Target: large ribosomal subunit protein uL16 (the sequence may be one domain of it)

Target sequence: MLSPKRTKFRKRHKGRTNGRAKGGNEVSFGDFGLQVLEPGWITARQIEAARVAISRAVKKSGKIYIRLFPDKSITKKPAETRMGTGKGAVEGWVAVVKPGRVIFEVEGVDATTAAAAFLRAHHKLPLKTHMISREPVL

Starting binder, a 75-residue minibinder: GEFEEMIKVFEEMLESESVKAGLDELIEALEKRRKIPIFGMLYTQFRIVKKQNPSEEGLRKLVEVVLEKLKEMNQ

Modelled complex:
């Protein structure tokens, strides 16, 4: 996996940097955040389903921040049509995440409302998630 | 099993006159079951909720949402 500032002088310890998100791992915009705990792909449909679930729970008083954009295309080629092209048609879009990435934030609601919202969003997502707050728990 | 036990904990909490009075006990029960993904997630949520000093009404609504979800998952 490519990392920034790689040079041929850097003998990297293979387990030092992989498996952890760089940036986007803290609540930056709202009061509470939904953080993924495992690597994977989240489809555009899953992101929208989660957004709708959160929106309904926070209603008019809350704001939602979406920290993901599904910028990776997914292609699927039928076996008969693979020859001679190199890339199939786009079938969908996904966001790639690493553990620690904050994917949604909410503002203007209390902790109980945020918890309910994120529980409903969790059901729409394919990965384990936890709620986090802007301030330290202790 | 573990789902039925936690469902009972949440049901008893809702039947009490104060859900806030049962919050510490709930968090302890969730901590013991953290290896189960949904209970680990709920453990983290309720710890944060407790630190934010929730209203009785807000906590009751959250517990109702959680209980409904657990019953759906158990079906």
């Amino acid at each position: 996996m490519l990392s920034p500032k790689r040079t041929k002088f850097r003998k990297r310890h293979k387990g030092r940097t992989n498996g952890r998100a760089k940036g986007g791992n803290e609540v930056s915009f709202g009061d509470f955040g939904l953080q993924v705990l495992e690597p994977g792909w989240i489809t555009a449909r899953q992101i929208e389903a989660a957004r709708v679930a959160i929106s309904r729970a926070v209603k008019k008083s809350g704001k939602i921040y979406i920290r993901l954009f599904p910028d990776k295309s997914i292609t699927k080629k039928p076996a008969e049509t693979r020859m001679g092209t190199g890339k199939g048609a786009v079938e969908g879009w996904v966001a790639v995440v690493k553990p620690g990435r904050v994917i949604f934030e909410v503002e203007g609601v209390d902790a109980t409302t945020a918890a309910a919202a994120f529980l409903r969003a969790h059901h729409k997502l394919p990965l384990k998630t936890h709620m986090i707050s802007r301030e330290p728990v202790l | 099993g573990e789902f039925e036990e936690m469902i009972k904990v949440f049901e008893e909490m809702l039947e009490s006159e104060s859900v806030k009075a049962g919050l510490d006990e709930l968090i302890e029960a969730l901590e013991k079951r953290r290896k189960i993904p949904i209970f680990g997630m709920l453990y983290t949520q309720f710890r944060i909720v407790k630190k934010q000093n929730p209203s009785e009404e807000g906590l009751r609504k959250l517990v109702e949402v959680v209980l409904e979800k657990l019953k759906e998952m158990n079906q």

Everything below, structures and binding changes alike, comes from a computational model judging predicted interfaces; nothing was measured.

## Candidate 1: I48V

The first edit shortened a binder side chain in the middle of helix 3, I48 to V. It was predicted to weaken binding greatly, so the starting design stayed the incumbent. I48 had been resting against the target's F32, M131 and I132, a largely hydrophobic patch. With V48 the model no longer settled on a believable way for the two proteins to dock, so there are no new contacts to compare. Valine is still hydrophobic but smaller, and a likely reading is that it filled this patch less well.

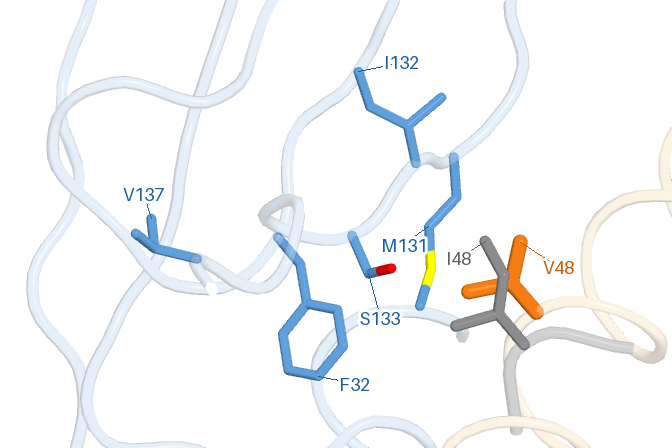
Close-up of I48V, with the old side chain in gray, the new one in orange and target residues F32, M131, I132, S133 and V137 in blue. In every panel, a dashed line is a polar contact in that particular model; some don't hold up in repeat predictions, and the text doesn't count them.

## Candidate 2: L42M

This edit swapped one hydrophobic residue for another on helix 3 of the binder, L42 to M. Binding was predicted to weaken by a large margin, and the incumbent was kept. L42 made only a marginal contact with the target's L119, and with M42 the predicted docking became unreliable. So slight a contact doesn't explain so large a loss. Methionine is more flexible than leucine, which may have mattered, but that is a guess.

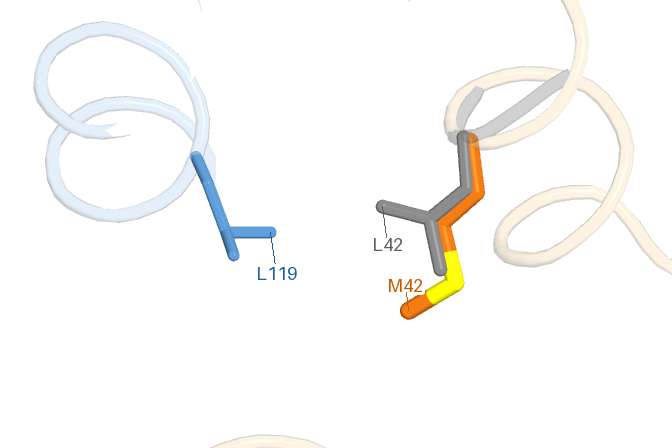
Close-up of L42M, with the variant laid onto the earlier design's pose and target residue L119 drawn.

## Candidate 3: Q52F

Further along helix 3, the binder's polar Q52 became a large aromatic residue. The edit was predicted to strengthen binding, and Q52F became the new incumbent. Q52 had already touched the target's F32 and A111. F52 kept both and added S133, while the binder's M41 gave up its contact with the target's L119. The probable gain is more nonpolar surface against F32 and A111, enough to outweigh what M41 lost.

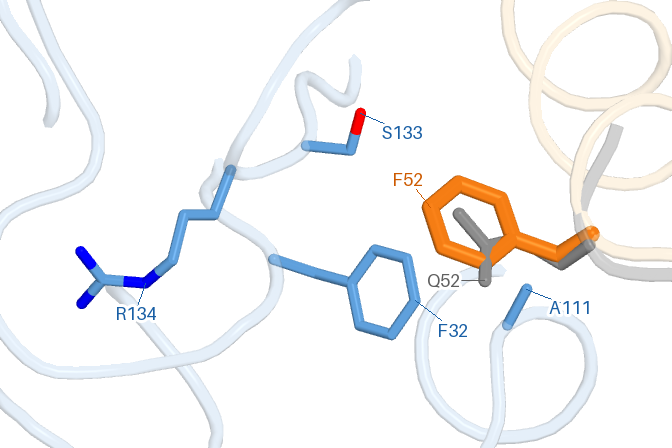
Close-up of Q52F, with target residues F32, A111, S133 and R134 drawn.

## Candidate 4: I48L

Built on Q52F, this candidate returned to binder position 48 and replaced isoleucine with leucine, which is the same size but branches differently. It was predicted to weaken binding, plainly though not drastically, and was dropped. L48 still met the target's M131 and I132 and even reached S133. Elsewhere, the binder's V49 lost its contact with the target's T112. Position 48 seems sensitive to side-chain shape as well as hydrophobicity, since an extra contact didn't rescue the leucine.

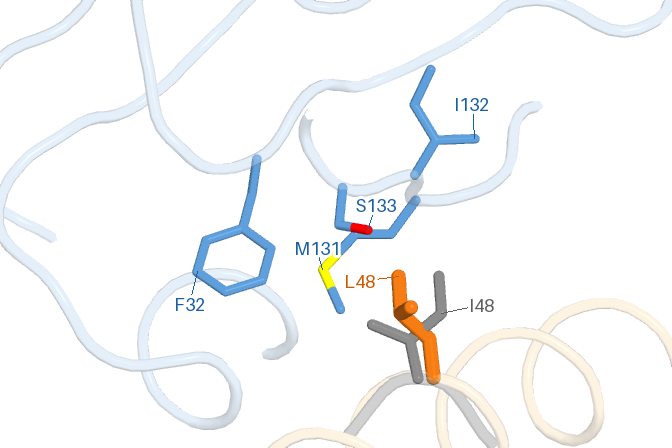
Close-up of I48L, with target residues F32, M131, I132 and S133 drawn.

## Candidate 5: Q45A

Here the binder's Q45, on the target-facing side of helix 3, was cut back to alanine. The edit was predicted to strengthen binding, so the incumbent now carried Q52F and Q45A. On paper it gave something up: Q45's side chain had hydrogen-bonded to the backbone of the target's A115 and had touched A115 and M131, whereas A45 touched only M131. The binder's V65 also lost A116.

The neighbors gained, however. The binder's M41 now met the target's F118 and L119, and the side chain of T44 hydrogen-bonded to the backbone of M131. A plausible reading is that the smaller residue let the helix sit better against the target, which was worth more than one hydrogen bond.

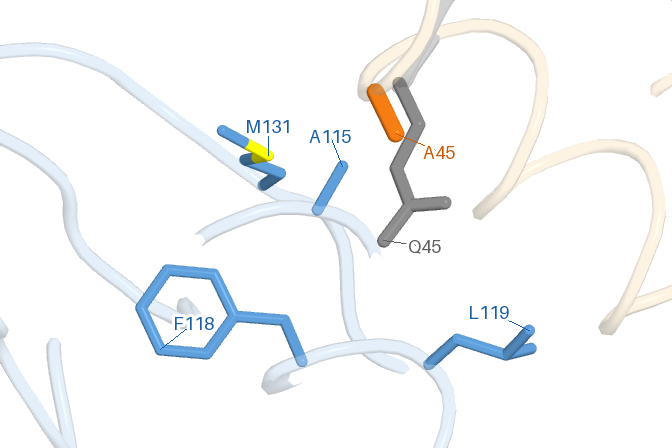
Close-up of Q45A, with target residues A115, F118, L119 and M131 drawn.

## Candidate 6: P37Q

This edit replaced the binder's P37, near the start of helix 3, with a longer polar residue. Predicted binding was about unchanged, and the incumbent stayed. P37 had touched the target's K128; Q37 kept that and added H122. Around it, contacts were traded: M41 gained H130, M73 gained H123, and T44's hydrogen bond moved from the backbone of M131 to H130, while I48 lost S133. The gains and losses appear to have roughly cancelled.

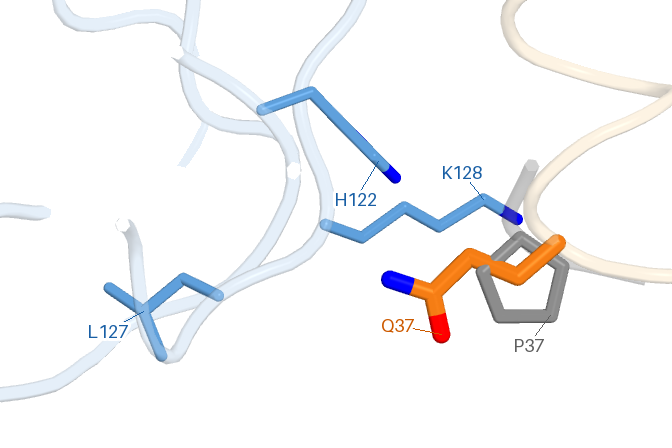
Close-up of P37Q, with target residues H122, L127 and K128 drawn.

## Candidate 7: G58D

On helix 4 of the binder, G58 was given a negatively charged side chain. Binding was predicted to weaken greatly, and the edit was discarded. G58 came only marginally near the target's T112, yet with D58 the model could not place the binder with any assurance. The contacts don't explain the size of the drop. Glycine has no side chain, so one possibility is that there was little room for a larger, charged one.

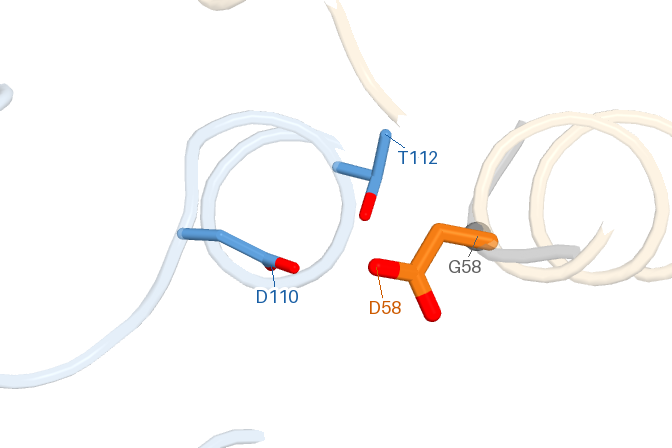
Close-up of G58D, with the variant laid onto the earlier design's pose and target residues D110 and T112 drawn.

## Candidate 8: M41F

The binder's M41, on helix 3, was changed to phenylalanine, one large hydrophobic residue for another. It was predicted to leave binding about where it was, so the incumbent was retained. F41 kept M41's contacts with the target's F118, L119 and H122 and added H130. In exchange, T44 lost its hydrogen bond to the backbone of M131 and I48 lost S133. Both side chains are bulky and nonpolar, which probably explains why either was tolerated.

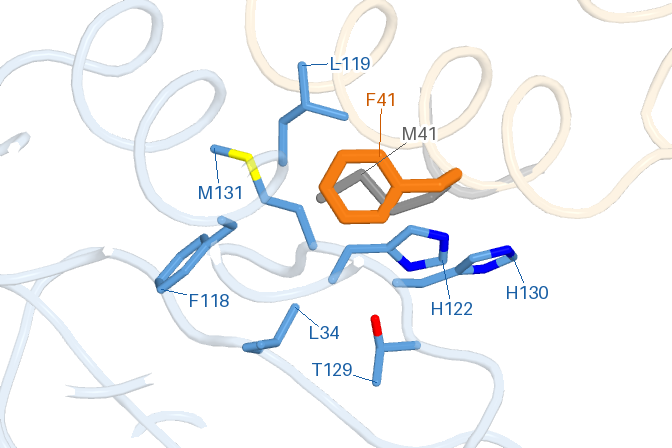
Close-up of M41F, with target residues L34, F118, L119, H122, T129, H130 and M131 drawn.

## Candidate 9: F52N

This edit took the incumbent's F52 and made it a small polar asparagine. Predicted binding hardly moved, and F52 was kept. N52 still touched the target's F32 and A111 but lost S133, and T44 lost its hydrogen bond to the backbone of M131. Against that, the backbone of the binder's G40 formed a hydrogen bond to H130, and M41 touched H130 too. These new contacts may have made up for the missing aromatic ring, so the benefit of F52 seems to depend on what surrounds it.

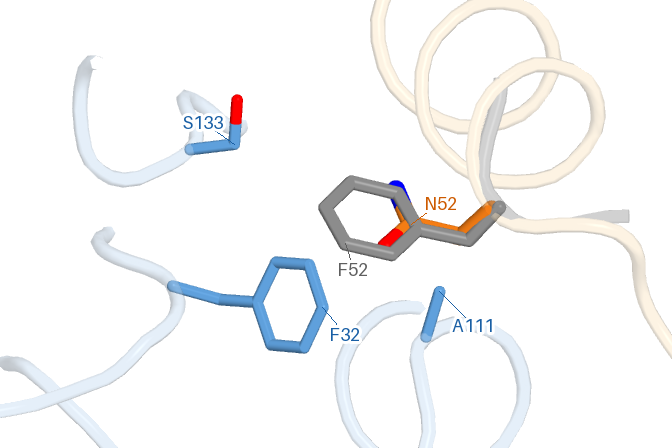
Close-up of F52N, with target residues F32, A111 and S133 drawn.

## Candidate 10: K69R

On helix 4, the binder's K69 was exchanged for arginine, which keeps the positive charge. The model expected no real change in binding, and the incumbent stood. K69 had touched the target's L119 and H123; R69 held on to L119 only. T44's hydrogen bond to the backbone of M131 and I48's contact with S133 were also lost. Keeping the charge and the contact with L119 was apparently enough.

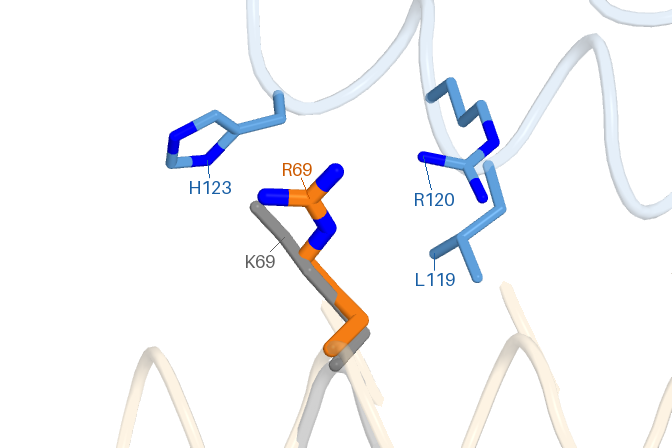
Close-up of K69R, with target residues L119, R120 and H123 drawn.

## Candidate 11: P37E

The binder's P37 was tried again, this time as a negatively charged glutamate beside the target's positively charged K128. Predicted binding stayed about level, and P37 remained. E37 kept the contact with K128 and added a hydrogen bond to H122. Meanwhile M41 lost F118, T44 lost its hydrogen bond to the backbone of M131, and I48 lost S133. Opposite charges should attract, but any benefit here was probably offset by those losses.

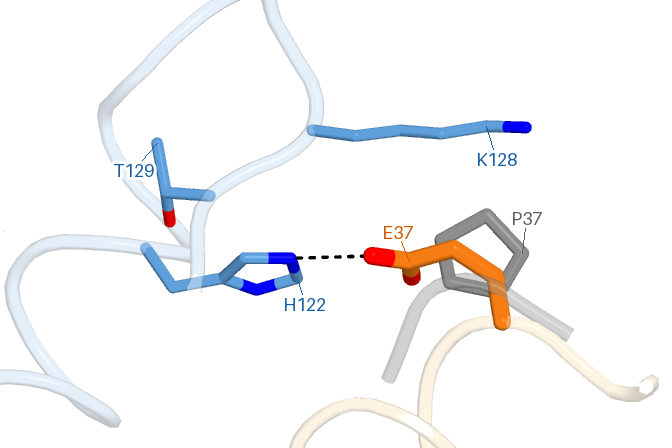
Close-up of P37E, with target residues H122, K128 and T129 drawn.

## Candidate 12: T44V

This edit replaced the hydroxyl-bearing T44 on helix 3 with valine, which has a similar size and shape but cannot hydrogen-bond through its side chain. It was predicted to weaken binding severely, and T44 was kept. In the incumbent, T44 touched the target's H130 and hydrogen-bonded to the backbone of M131; with V44 no dependable docking emerged. Losing the hydroxyl is the obvious suspect. It can't be that one hydrogen bond alone, though, because several candidates above lost it with little predicted cost.

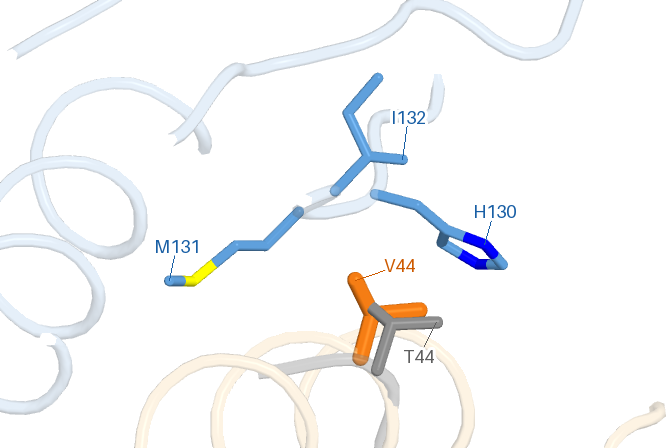
Close-up of T44V, with the variant laid onto the earlier design's pose and target residues H130, M131 and I132 drawn.

## Candidate 13: L42Q

Binder position 42 came up again, now with a polar glutamine in place of leucine. Binding was predicted to weaken by a wide margin, and the edit was rejected. Q42 still touched the target's L119, but contacts nearby were rearranged. P37 lost K128, A45 lost M131 and T44 lost its hydrogen bond to the backbone of M131, while M41 gained L34 and H130 and V65 gained R120. A polar side chain against a leucine is a likely poor match, and the new contacts did not compensate.

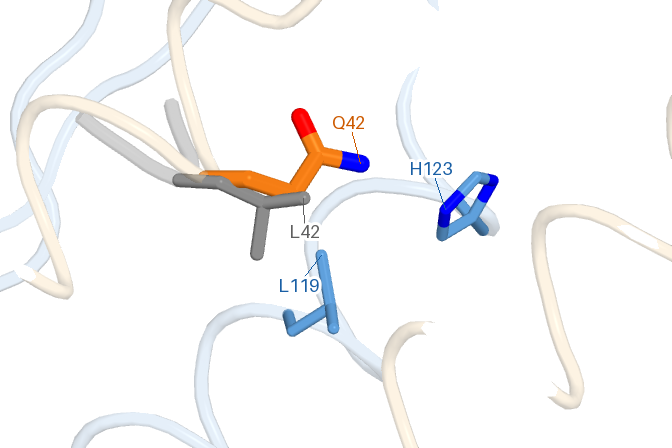
Close-up of L42Q, with target residues L119 and H123 drawn.

## Candidate 14: K32R

This edit was on helix 2 of the binder, where K32 became arginine. Predicted binding was essentially unchanged, and the incumbent carried on. Neither residue made a lasting contact with the target, and the positive charge was preserved, so a flat result is unsurprising.

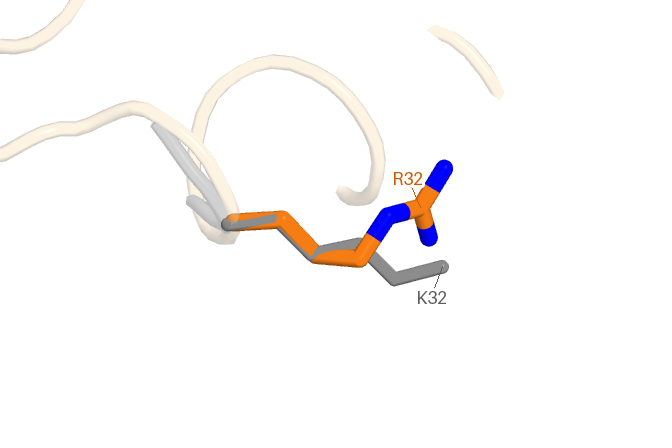
Close-up of K32R, where no target residue is close enough to be drawn.

## Candidate 15: K51A

The binder's K51, on helix 3, was trimmed to alanine, removing a long charged side chain. A large loss of binding was predicted, and K51 stayed. It had only grazed the target's S133, yet without it the predicted complex fell apart. That contact is too small to account for the result, and the cause remains open.

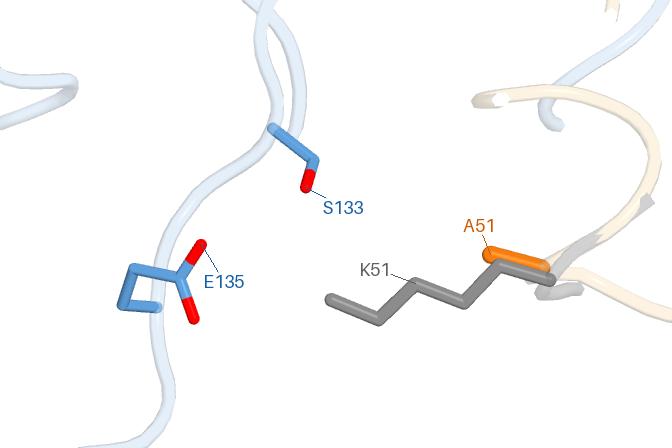
Close-up of K51A, with the variant laid onto the earlier design's pose and target residues S133 and E135 drawn.

## Candidate 16: A45G

Here the incumbent's A45 lost its last side-chain carbon and became glycine. The edit was predicted to weaken binding greatly, and A45 was kept. A45 had touched the target's M131; G45 held no steady contact with the target. T44's hydrogen bond to the backbone of M131 and I48's contact with S133 went too. Glycine also makes helices more flexible, which may have added to the loss.

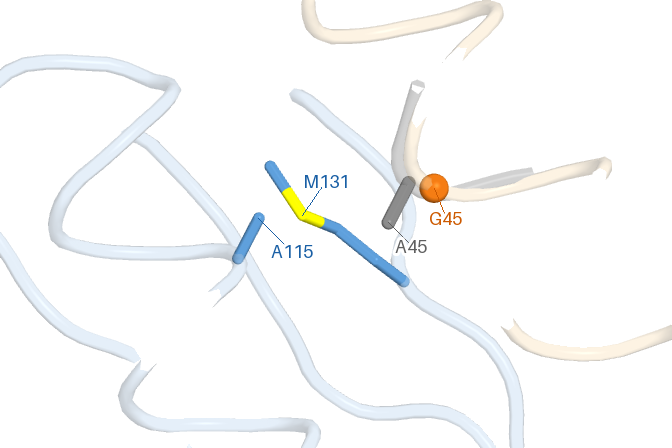
Close-up of A45G, with target residues A115 and M131 drawn.

## Candidate 17: M41T

Finally, the binder's M41 was replaced by the smaller, more polar threonine. It was predicted to weaken binding, and the incumbent was unchanged. M41 had rested against the target's F118, L119 and H122; T41 only brushed H122, T129 and H130. A45 lost M131, I48 lost S133, and T44 lost its hydrogen bond to the backbone of M131. Threonine is probably too small and too polar to replace methionine against F118 and L119.

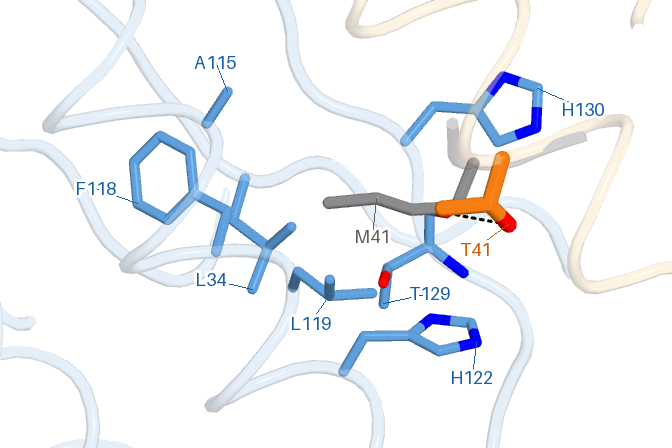
Close-up of M41T, with target residues L34, A115, F118, L119, H122, T129 and H130 drawn.

## The best design

The overall best was the starting binder with Q52F/Q45A, predicted to bind far more strongly than the start.

Final binder: GEFEEMIKVFEEMLESESVKAGLDELIEALEKRRKIPIFGMLYTAFRIVKKFNPSEEGLRKLVEVVLEKLKEMNQ

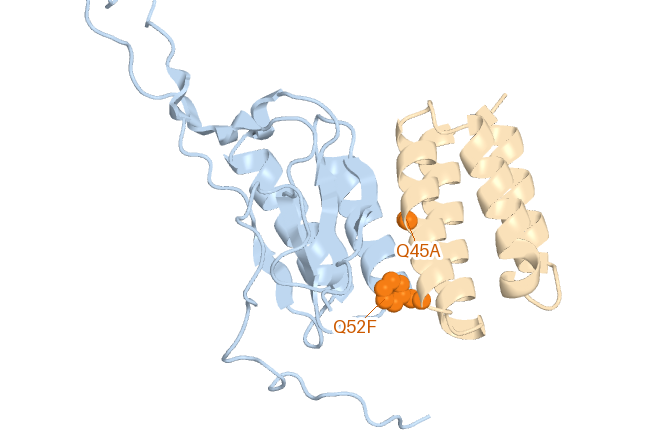
The whole final complex, with the target in pale blue, the binder in pale orange and the side chains that differ from the start as orange spheres.

## What this target wants from a binder

The predictions favor a helix (helix 3 here) that lays a mostly hydrophobic face on the target's F32, F118, L119, M131 and I132, with helix 4 supporting it through L62, V66 and K69.

Binder position 48 favored isoleucine; both valine and leucine were predicted to be worse. Position 42 favored leucine over methionine or glutamine. Position 41 needs a large hydrophobic side chain: methionine and phenylalanine did about equally well, and threonine did not. Position 45 favored alanine, with glutamine weaker and glycine far weaker. At position 44, keep threonine rather than valine, though its hydrogen bond to M131 is not the whole story.

Position 52 is less settled. Phenylalanine was predicted to beat glutamine before Q45A was in place, but asparagine matched phenylalanine afterward. Positions 37, 69 and 32 tolerated the edits tried, so they look like poor places to seek large gains.

Avoid shrinking or adding polarity to the side chains at 41 and 42, and avoid glycine at 45. Be wary, too, of residues that seem to do little: G58D and K51A were both predicted to be very costly, for reasons the contacts don't show.